# Reading a minibinder's interface with a cupin domain

The target is an (S)-ureidoglycine aminohydrolase cupin domain-containing protein from Pseudomonadota.

Target sequence: MTTWLEHVSEDGKLLTGFWEATPGTYRVTYNADEMVHIFEGKATLKADNGDPVTYIAGDSFLVKAGFKGTWMTQQTVRKIFAIRVPQDATSPFGE

Starting minibinder: MSKEKLRKAVEELFEVVKNENDETVFRFRGDLDLEELEEIAEKMFEAAEKLLEEEEDEEEAYALLAIIVYEAARFMKENGLKSYSDLLKLYSR

The predicted pose of the binder on its target:
């Protein structure tokens, strides 16, 4: 699982980058709103209280802050992301 | 660019559908090259920044996706790629 940041806005409230992961399953918690565009691979995201949803190359979706669940990479995923840091939260990257 | 024009531009690039959880999924149509993308991407980015600064939650998905389109276009230009299909080839084989 590897992340590359491409851009951090001057105020630290918008981050963009690339991410990739080989097959595997992880517990995930999203602390900020994240828009995801998958350009390669296949993954299933399941909220603790929701049905699993499978995304493939070409799909984009928004994950809201507060999401808790499971990310399962079925085929190596490569994504572009845009993260919106909430006004009252410090970016995980300290910018 | 207005928020209506931003939404329309995004919908020309992505098909908007609902998943099993009634959540929106944007599916890339895969029919634009870098020249076409460059022409609209910068305008989309400017509109998206405005919407995010105004804290409009209803258009958040569209704004963030517009930012992704801009970053993809910039990445393709920096790497000499001519289309979205070329981006996929760079990482896939």
């Amino acid at each position: 699982m590897t992340t590359w940041l491409e851009h951090v806005s001057e105020d630290g409230k918008l981050l963009t980058g690339f991410w990739e992961a080989t097959p595997g399953t992880y517990r995930v918690t999203y602390n900020a709103d994240e828009m995801v565009h998958i350009f390669e691979g296949k993954a299933t995201l399941k909220a603790d209280n929701g049905d699993p949803v499978t995304y493939i190359a070409g799909d984009s979706f928004l994950v809201k802050a507060g999401f808790k669940g499971t990310w399962m990479t079925q085929q190596t995923v490569r994504k572009i992301f845009a993260i919106r840091v909430p006004q009252d939260a410090t970016s995980p990257f300290g910018e | 660019m207005s928020k209506e024009k931003l939404r329309k531009a995004v919908e020309e690039l992505f098909e908007v559908v609902k998943n099993e959880n009634d959540e929106t999924v944007f599916r890339f149509r895969g029919d634009l090259d870098l020249e076409e993308l460059e022409e609209i991407a910068e305008k989309m980015f400017e509109a998206a920044e405005k919407l995010l600064e105004e804290e409009e939650d209803e258009e958040e998905a569209y704004a963030l996706l517009a930012i992704i389109v801009y970053e993809a276009a910039r990445f393709m230009k920096e790497n000499g790629l001519k289309s979205y299909s070329d981006l996929l080839k760079l990482y896939s084989r």

The site lies mostly on the target's strands, where greasy L14, F18, M35, F39 and I80 share a surface with charged E6, D33, D59 and R84. The binder pairs its second strand with target G58 and S60 and lays helices across the site.

Every binding verdict here, like every structure, is computed rather than measured. Each step makes replacements in the reference, the best binder so far.

## Step 1. L52V, L64Y, E71T

Binder L52 touches target R84, L64 covers M35, A82 and R84, and E71 meets T16. Would we regret ordering these replacements?

Prediction: Probably; binding gets worse. Y64 shifts toward target D33 and L62, and binder E60 loses its salt bridge to R84. The larger ring may crowd that corner.

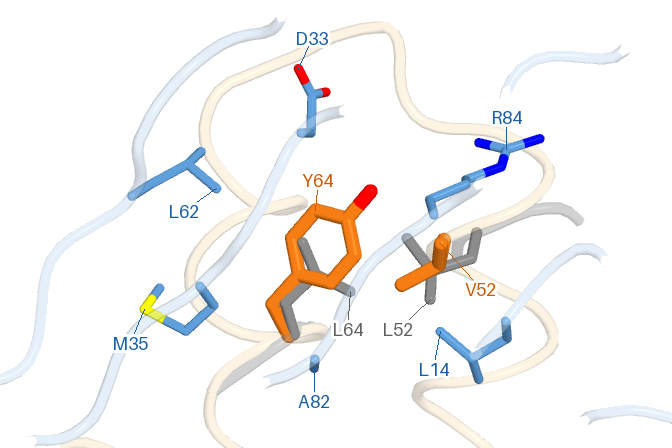
L64Y and L52V near target M35 and R84, with old side chains gray, new ones orange and target residues blue. Here and below, any dashes link polar atoms that lie close in one sampled model; the description keeps to bonds found in a majority of the models.

## Step 2. F14Q, F28L, Y84F

Binder F14 grazes target H37 and S60, F28 pairs with G58, and Y84 hydrogen-bonds to H37. Are these replacements tolerated without loss of affinity?

Prediction: No, much affinity is lost. The G58 pairing disappears, and F84, lacking a hydroxyl, keeps only target F39. Either loss could contribute.

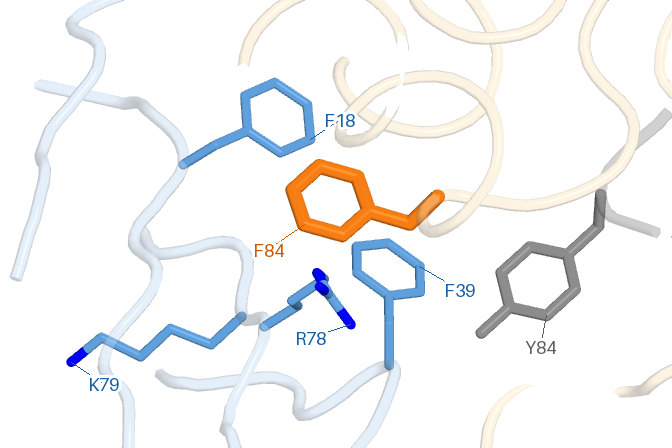
Y84F near target F39, with the old binder laid onto the new pose.

## Step 3. F26Y, E56K, E71K

Binder F26 lies against target M35 and S60, E56 brushes R84, and E71 meets T16. How is recognition affected?

Prediction: It looks essentially the same. Y26 preserves the backbone pairing with target S60, and K71 still reaches T16, suggesting latitude at both positions.

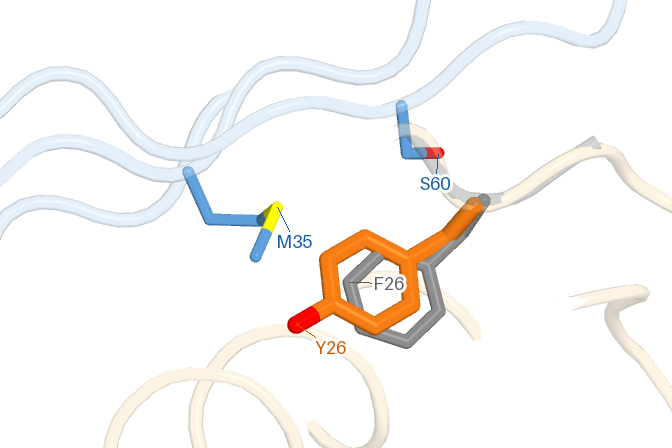
F26Y beside target M35 and S60.

## Step 4. N21D, L52F, L88M

Binder N21 hydrogen-bonds to target D51's backbone, L52 touches R84, and L88 rests on F39. Would this be an order to regret?

Prediction: Not really; binding is about unchanged. D21 finds the backbone of target T54 instead, while F52 and M88, both still greasy, keep their partners.

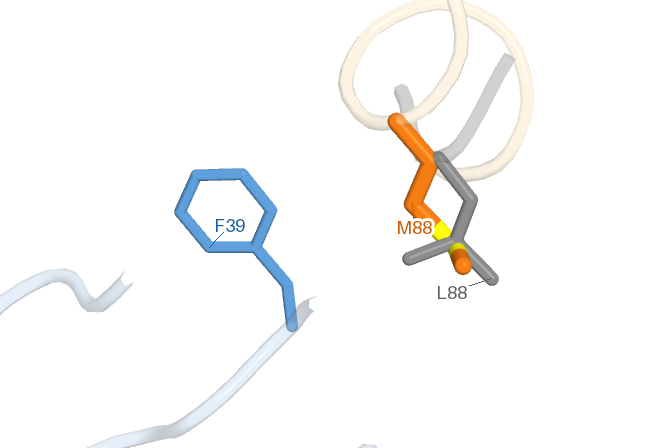
L88M beside target F39.

## Step 5. E60I, I68A, A72V

Binder E60 forms salt bridges with target K64 and R84, I68 spans M35, H37 and I80 through A82, and A72 skims I80. Does affinity survive?

Prediction: No, it falls steeply. V72 gains contact with target I80, but I60 cannot form salt bridges and A68 hardly reaches the surface. Lost charge pairing and a central cavity are both plausible causes.

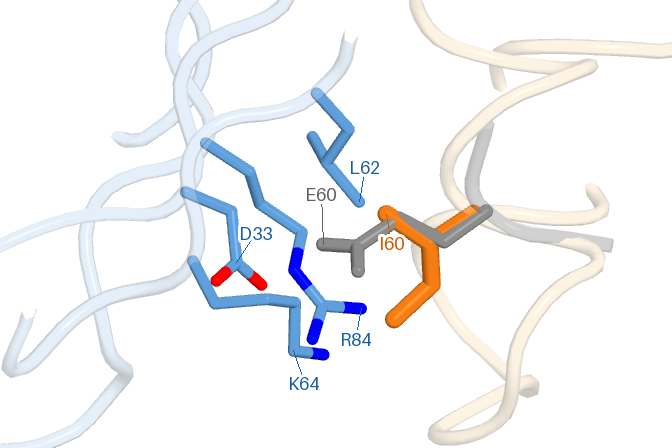
E60I among target D33, K64 and R84.

## Step 6. A61I, L65Y, A72K

Binder A61 touches target L62, L65 meets M35 and S60, and A72 lies near I80. What happens to recognition?

Prediction: It suffers severely, and the binder cannot be placed reliably. With no contacts to read, we can only suspect that the enlarged side chains overfill the interface.

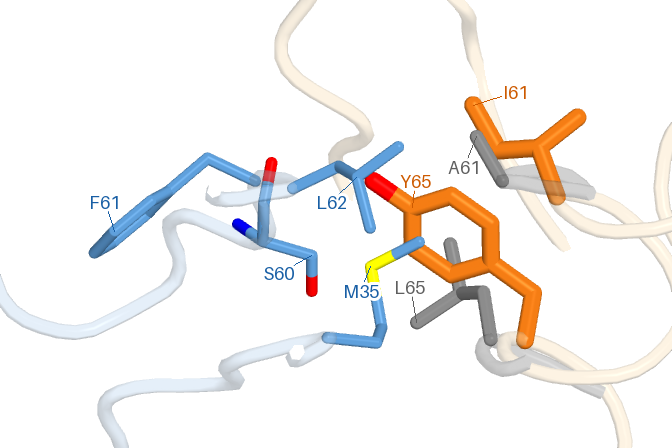
L65Y and A61I near target M35, S60 and L62.

## Step 7. F26L, A61S, Y91F

Binder F26 pairs with target S60, A61 touches L62, and Y91 rests against F39 and R78. Would we regret this order?

Prediction: Not really; binding stays about level. L26 keeps the backbone pairing, so a ring seems dispensable there. S61 meets target M35, and F91 adds W4 and F18.

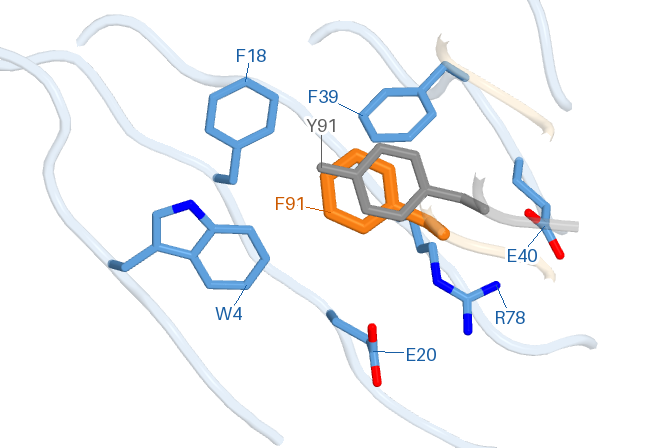
Y91F among target W4, F18, F39 and R78.

## Step 8. L52F, E56Q, E71V

Binder L52 touches target R84, E56 brushes it, and E71 meets T16. Are the replacements tolerated?

Prediction: Yes, with affinity essentially unchanged. F52 adds target L14, V71 adds F18 and I80, and Q56 loses touch. More contact need not improve a design.

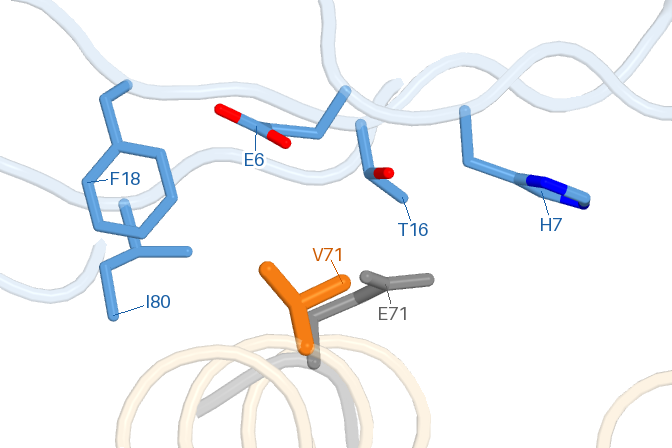
E71V near target T16, F18 and I80.

## Step 9. F28P, E55W, L64P

Binder F28 pairs with target G58, E55 skims R84 and Q87, and L64 covers M35, A82 and R84. How does recognition respond?

Prediction: It suffers, although W55 spreads across target L14, D33 and A82. Proline lacks a backbone NH, which may explain the lost G58 pairing and could strain the helix at P64, now touching only target M35.

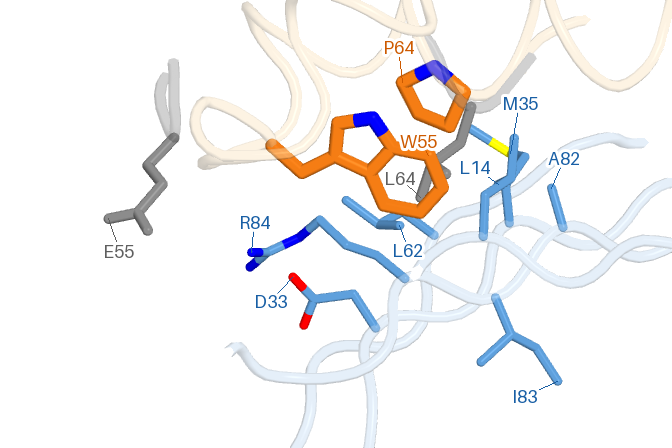
E55W and L64P near target L14, M35 and R84, with the old binder laid onto the new pose.

## Step 10. R7K, T24A, A72V

Binder R7 makes no lasting contact, T24 grazes target S60 and F61, and A72 skims I80. Is this an order we would regret?

Prediction: No, binding improves, and this becomes the reference. K7 and A24 add no contacts, while V72 settles against target I80, perhaps filling a gap. Yet V72 also appeared in step 5, and none of these replacements is isolated. Binder F28 trades its G58 pairing for contact with target H37.

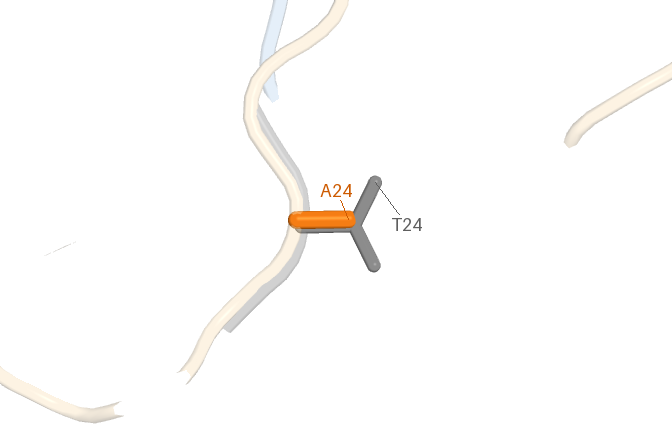
T24A, with no target residue close enough to draw.

## Step 11. D57Y, R74E, L87I

Binder D57 forms a salt bridge with target R84, R74 forms one with E6, and L87 touches F39. Is affinity preserved?

Prediction: No, affinity is lost. I87 keeps target F39, but Y57 and E74 both disengage, making the broken salt bridges the likely cost.

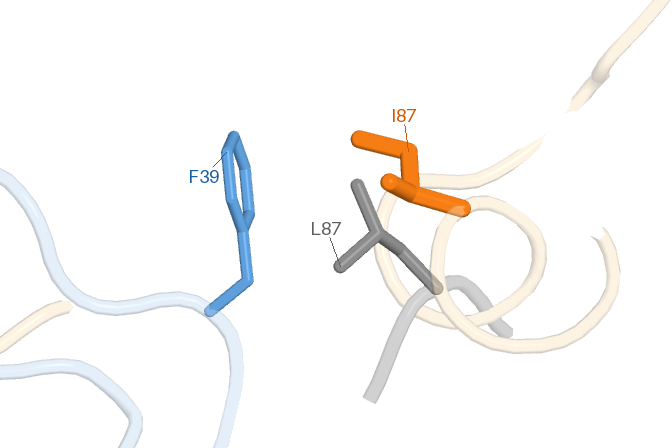
L87I beside target F39.

## Step 12. F14Y, E60K, F75D

Binder F14 brushes target S60, E60 bridges to K64 and R84, and F75 covers F18 and F39. What is the effect on recognition?

Prediction: It suffers greatly, despite Y14 bonding to target H37 and K60 pairing with D33. Position 60's original bridges vanish, and D75 swaps aromatic contact for an acid near target E6. Both probably hurt.

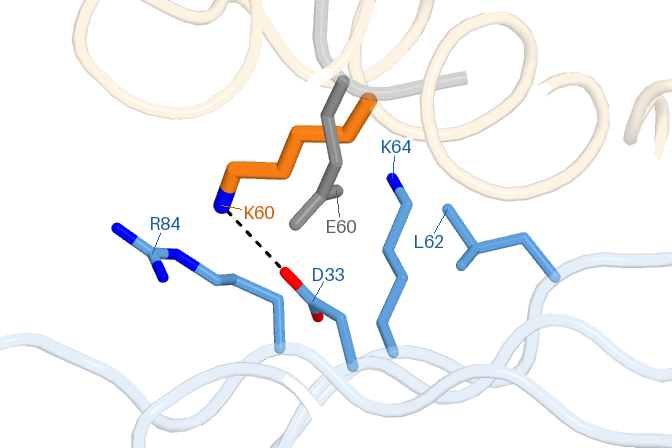
E60K among target D33, K64 and R84.

## Step 13. F28H, D57F, I67V

Binder F28 touches target H37, D57 bridges to R84, and I67 meets L14 and A82. Might we regret ordering these?

Prediction: Probably; binding weakens. V67 keeps both partners and H28 restores the G58 pairing, but F57 leaves target R84. As in step 11, losing that acid is a reasonable suspect.

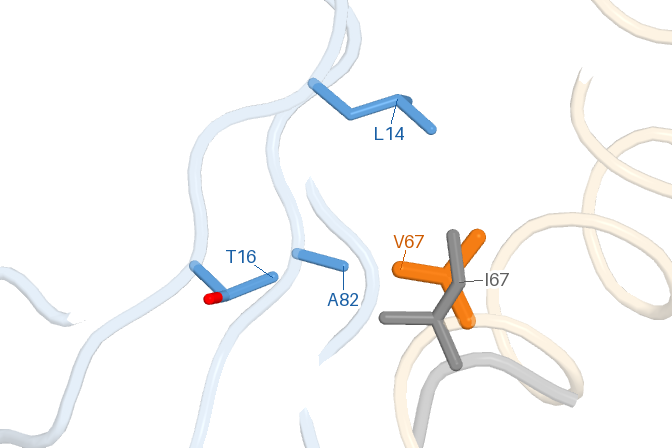
I67V near target L14 and A82.

## Step 14. V17R, F75L, E78R

Binder V17 has no stable partner, F75 covers target F18 and F39, and E78 sits near E6. Can affinity withstand these replacements?

Prediction: Yes, and it even improves, giving a new reference. R17 forms a salt bridge with target D59, R78 turns repulsion from E6 into attraction, and L75 keeps both aromatic partners. Better charge matching is the likely explanation, though the arginines are never tested separately.

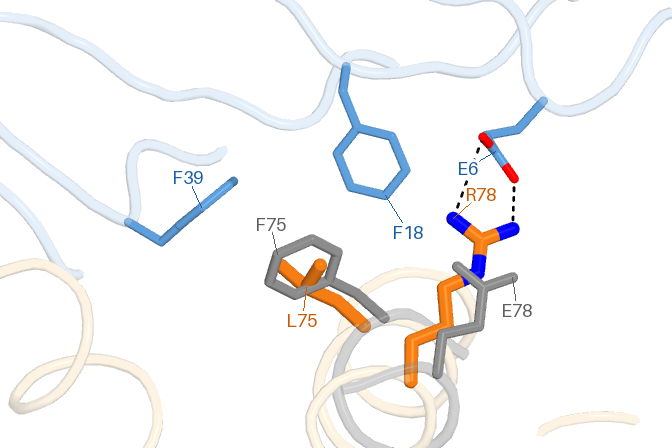
F75L and E78R near target E6, F18 and F39.

## Step 15. F45Y, E71M, L75I

Binder F45 touches target H7, E71 hydrogen-bonds to T16 near E6, and L75 covers F18 and F39. Does recognition change?

Prediction: It looks much the same. Y45 hydrogen-bonds to target H7, M71 extends to F18, and I75 keeps its partners. Hydrogen bonds lost from binder positions 49, 54 and 71 may offset the gains.

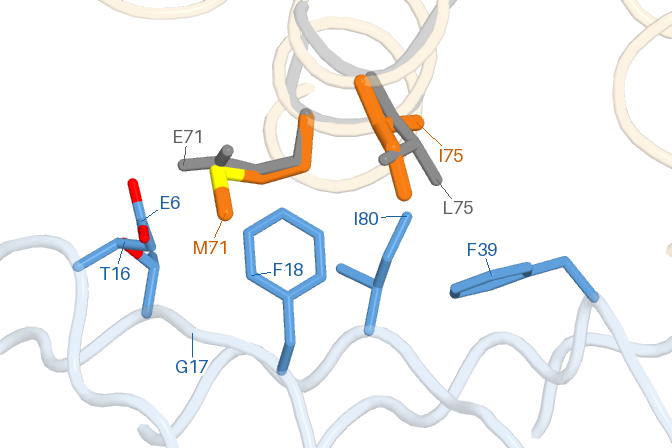
E71M and L75I near target T16, F18 and F39.

## Step 16. F26Q, L64I, L88I

Binder F26 pairs with target S60, L64 covers M35 and A82, and L88 rests on F39. Would ordering these bring regret?

Prediction: Probably; binding is far worse, and no trustworthy arrangement emerges. Polar Q26 or isoleucine's different branching might disturb the fit, but there are no contacts to tell us.

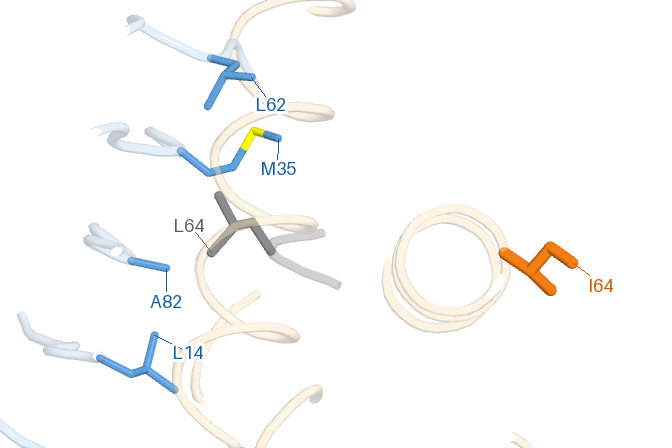
L64I near target M35 and A82, with the variant laid onto the earlier design's pose.

## What this target wants

The best design comes from step 14 and carries R7K, T24A, A72V, V17R, F75L and E78R. It is predicted to bind far better than the start, with a confidently modelled interface.

Final sequence: MSKEKLKKAVEELFEVRKNENDEAVFRFRGDLDLEELEEIAEKMFEAAEKLLEEEEDEEEAYALLAIIVYEVARLMKRNGLKSYSDLLKLYSR

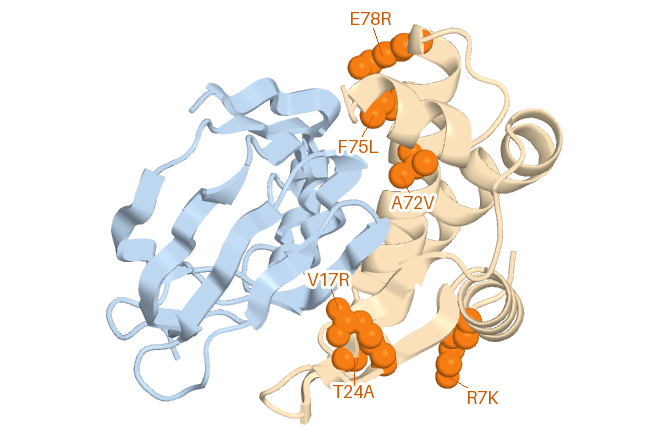
The final complex, target pale blue and binder pale orange, with side chains that differ from the start as orange spheres.

Because replacements come in groups, each preference is an inference. The predictions favor a hydrophobic center: binder L64, L65, I67 and I68 over target L14, M35, I80 and A82, with greasy residues at 75 and 88 against F39. Binder Y84 supplies a hydrogen bond to target H37, and a hydrophobic or aromatic residue at 26 maintains backbone pairing with S60.

Around this center, they favor complementary charge: binder acids at 57 and 60 facing target R84 and K64, and arginines at 17, 74 and 78 facing D59 and E6. Binder position 71 accepts varied side chains.

They disfavor removing those salt bridges, placing acids at binder positions 74 or 75, shrinking I68, or crowding 61, 65 and 72 together. Every set that replaces binder F28 or L64 is predicted to bind worse, so both are best kept.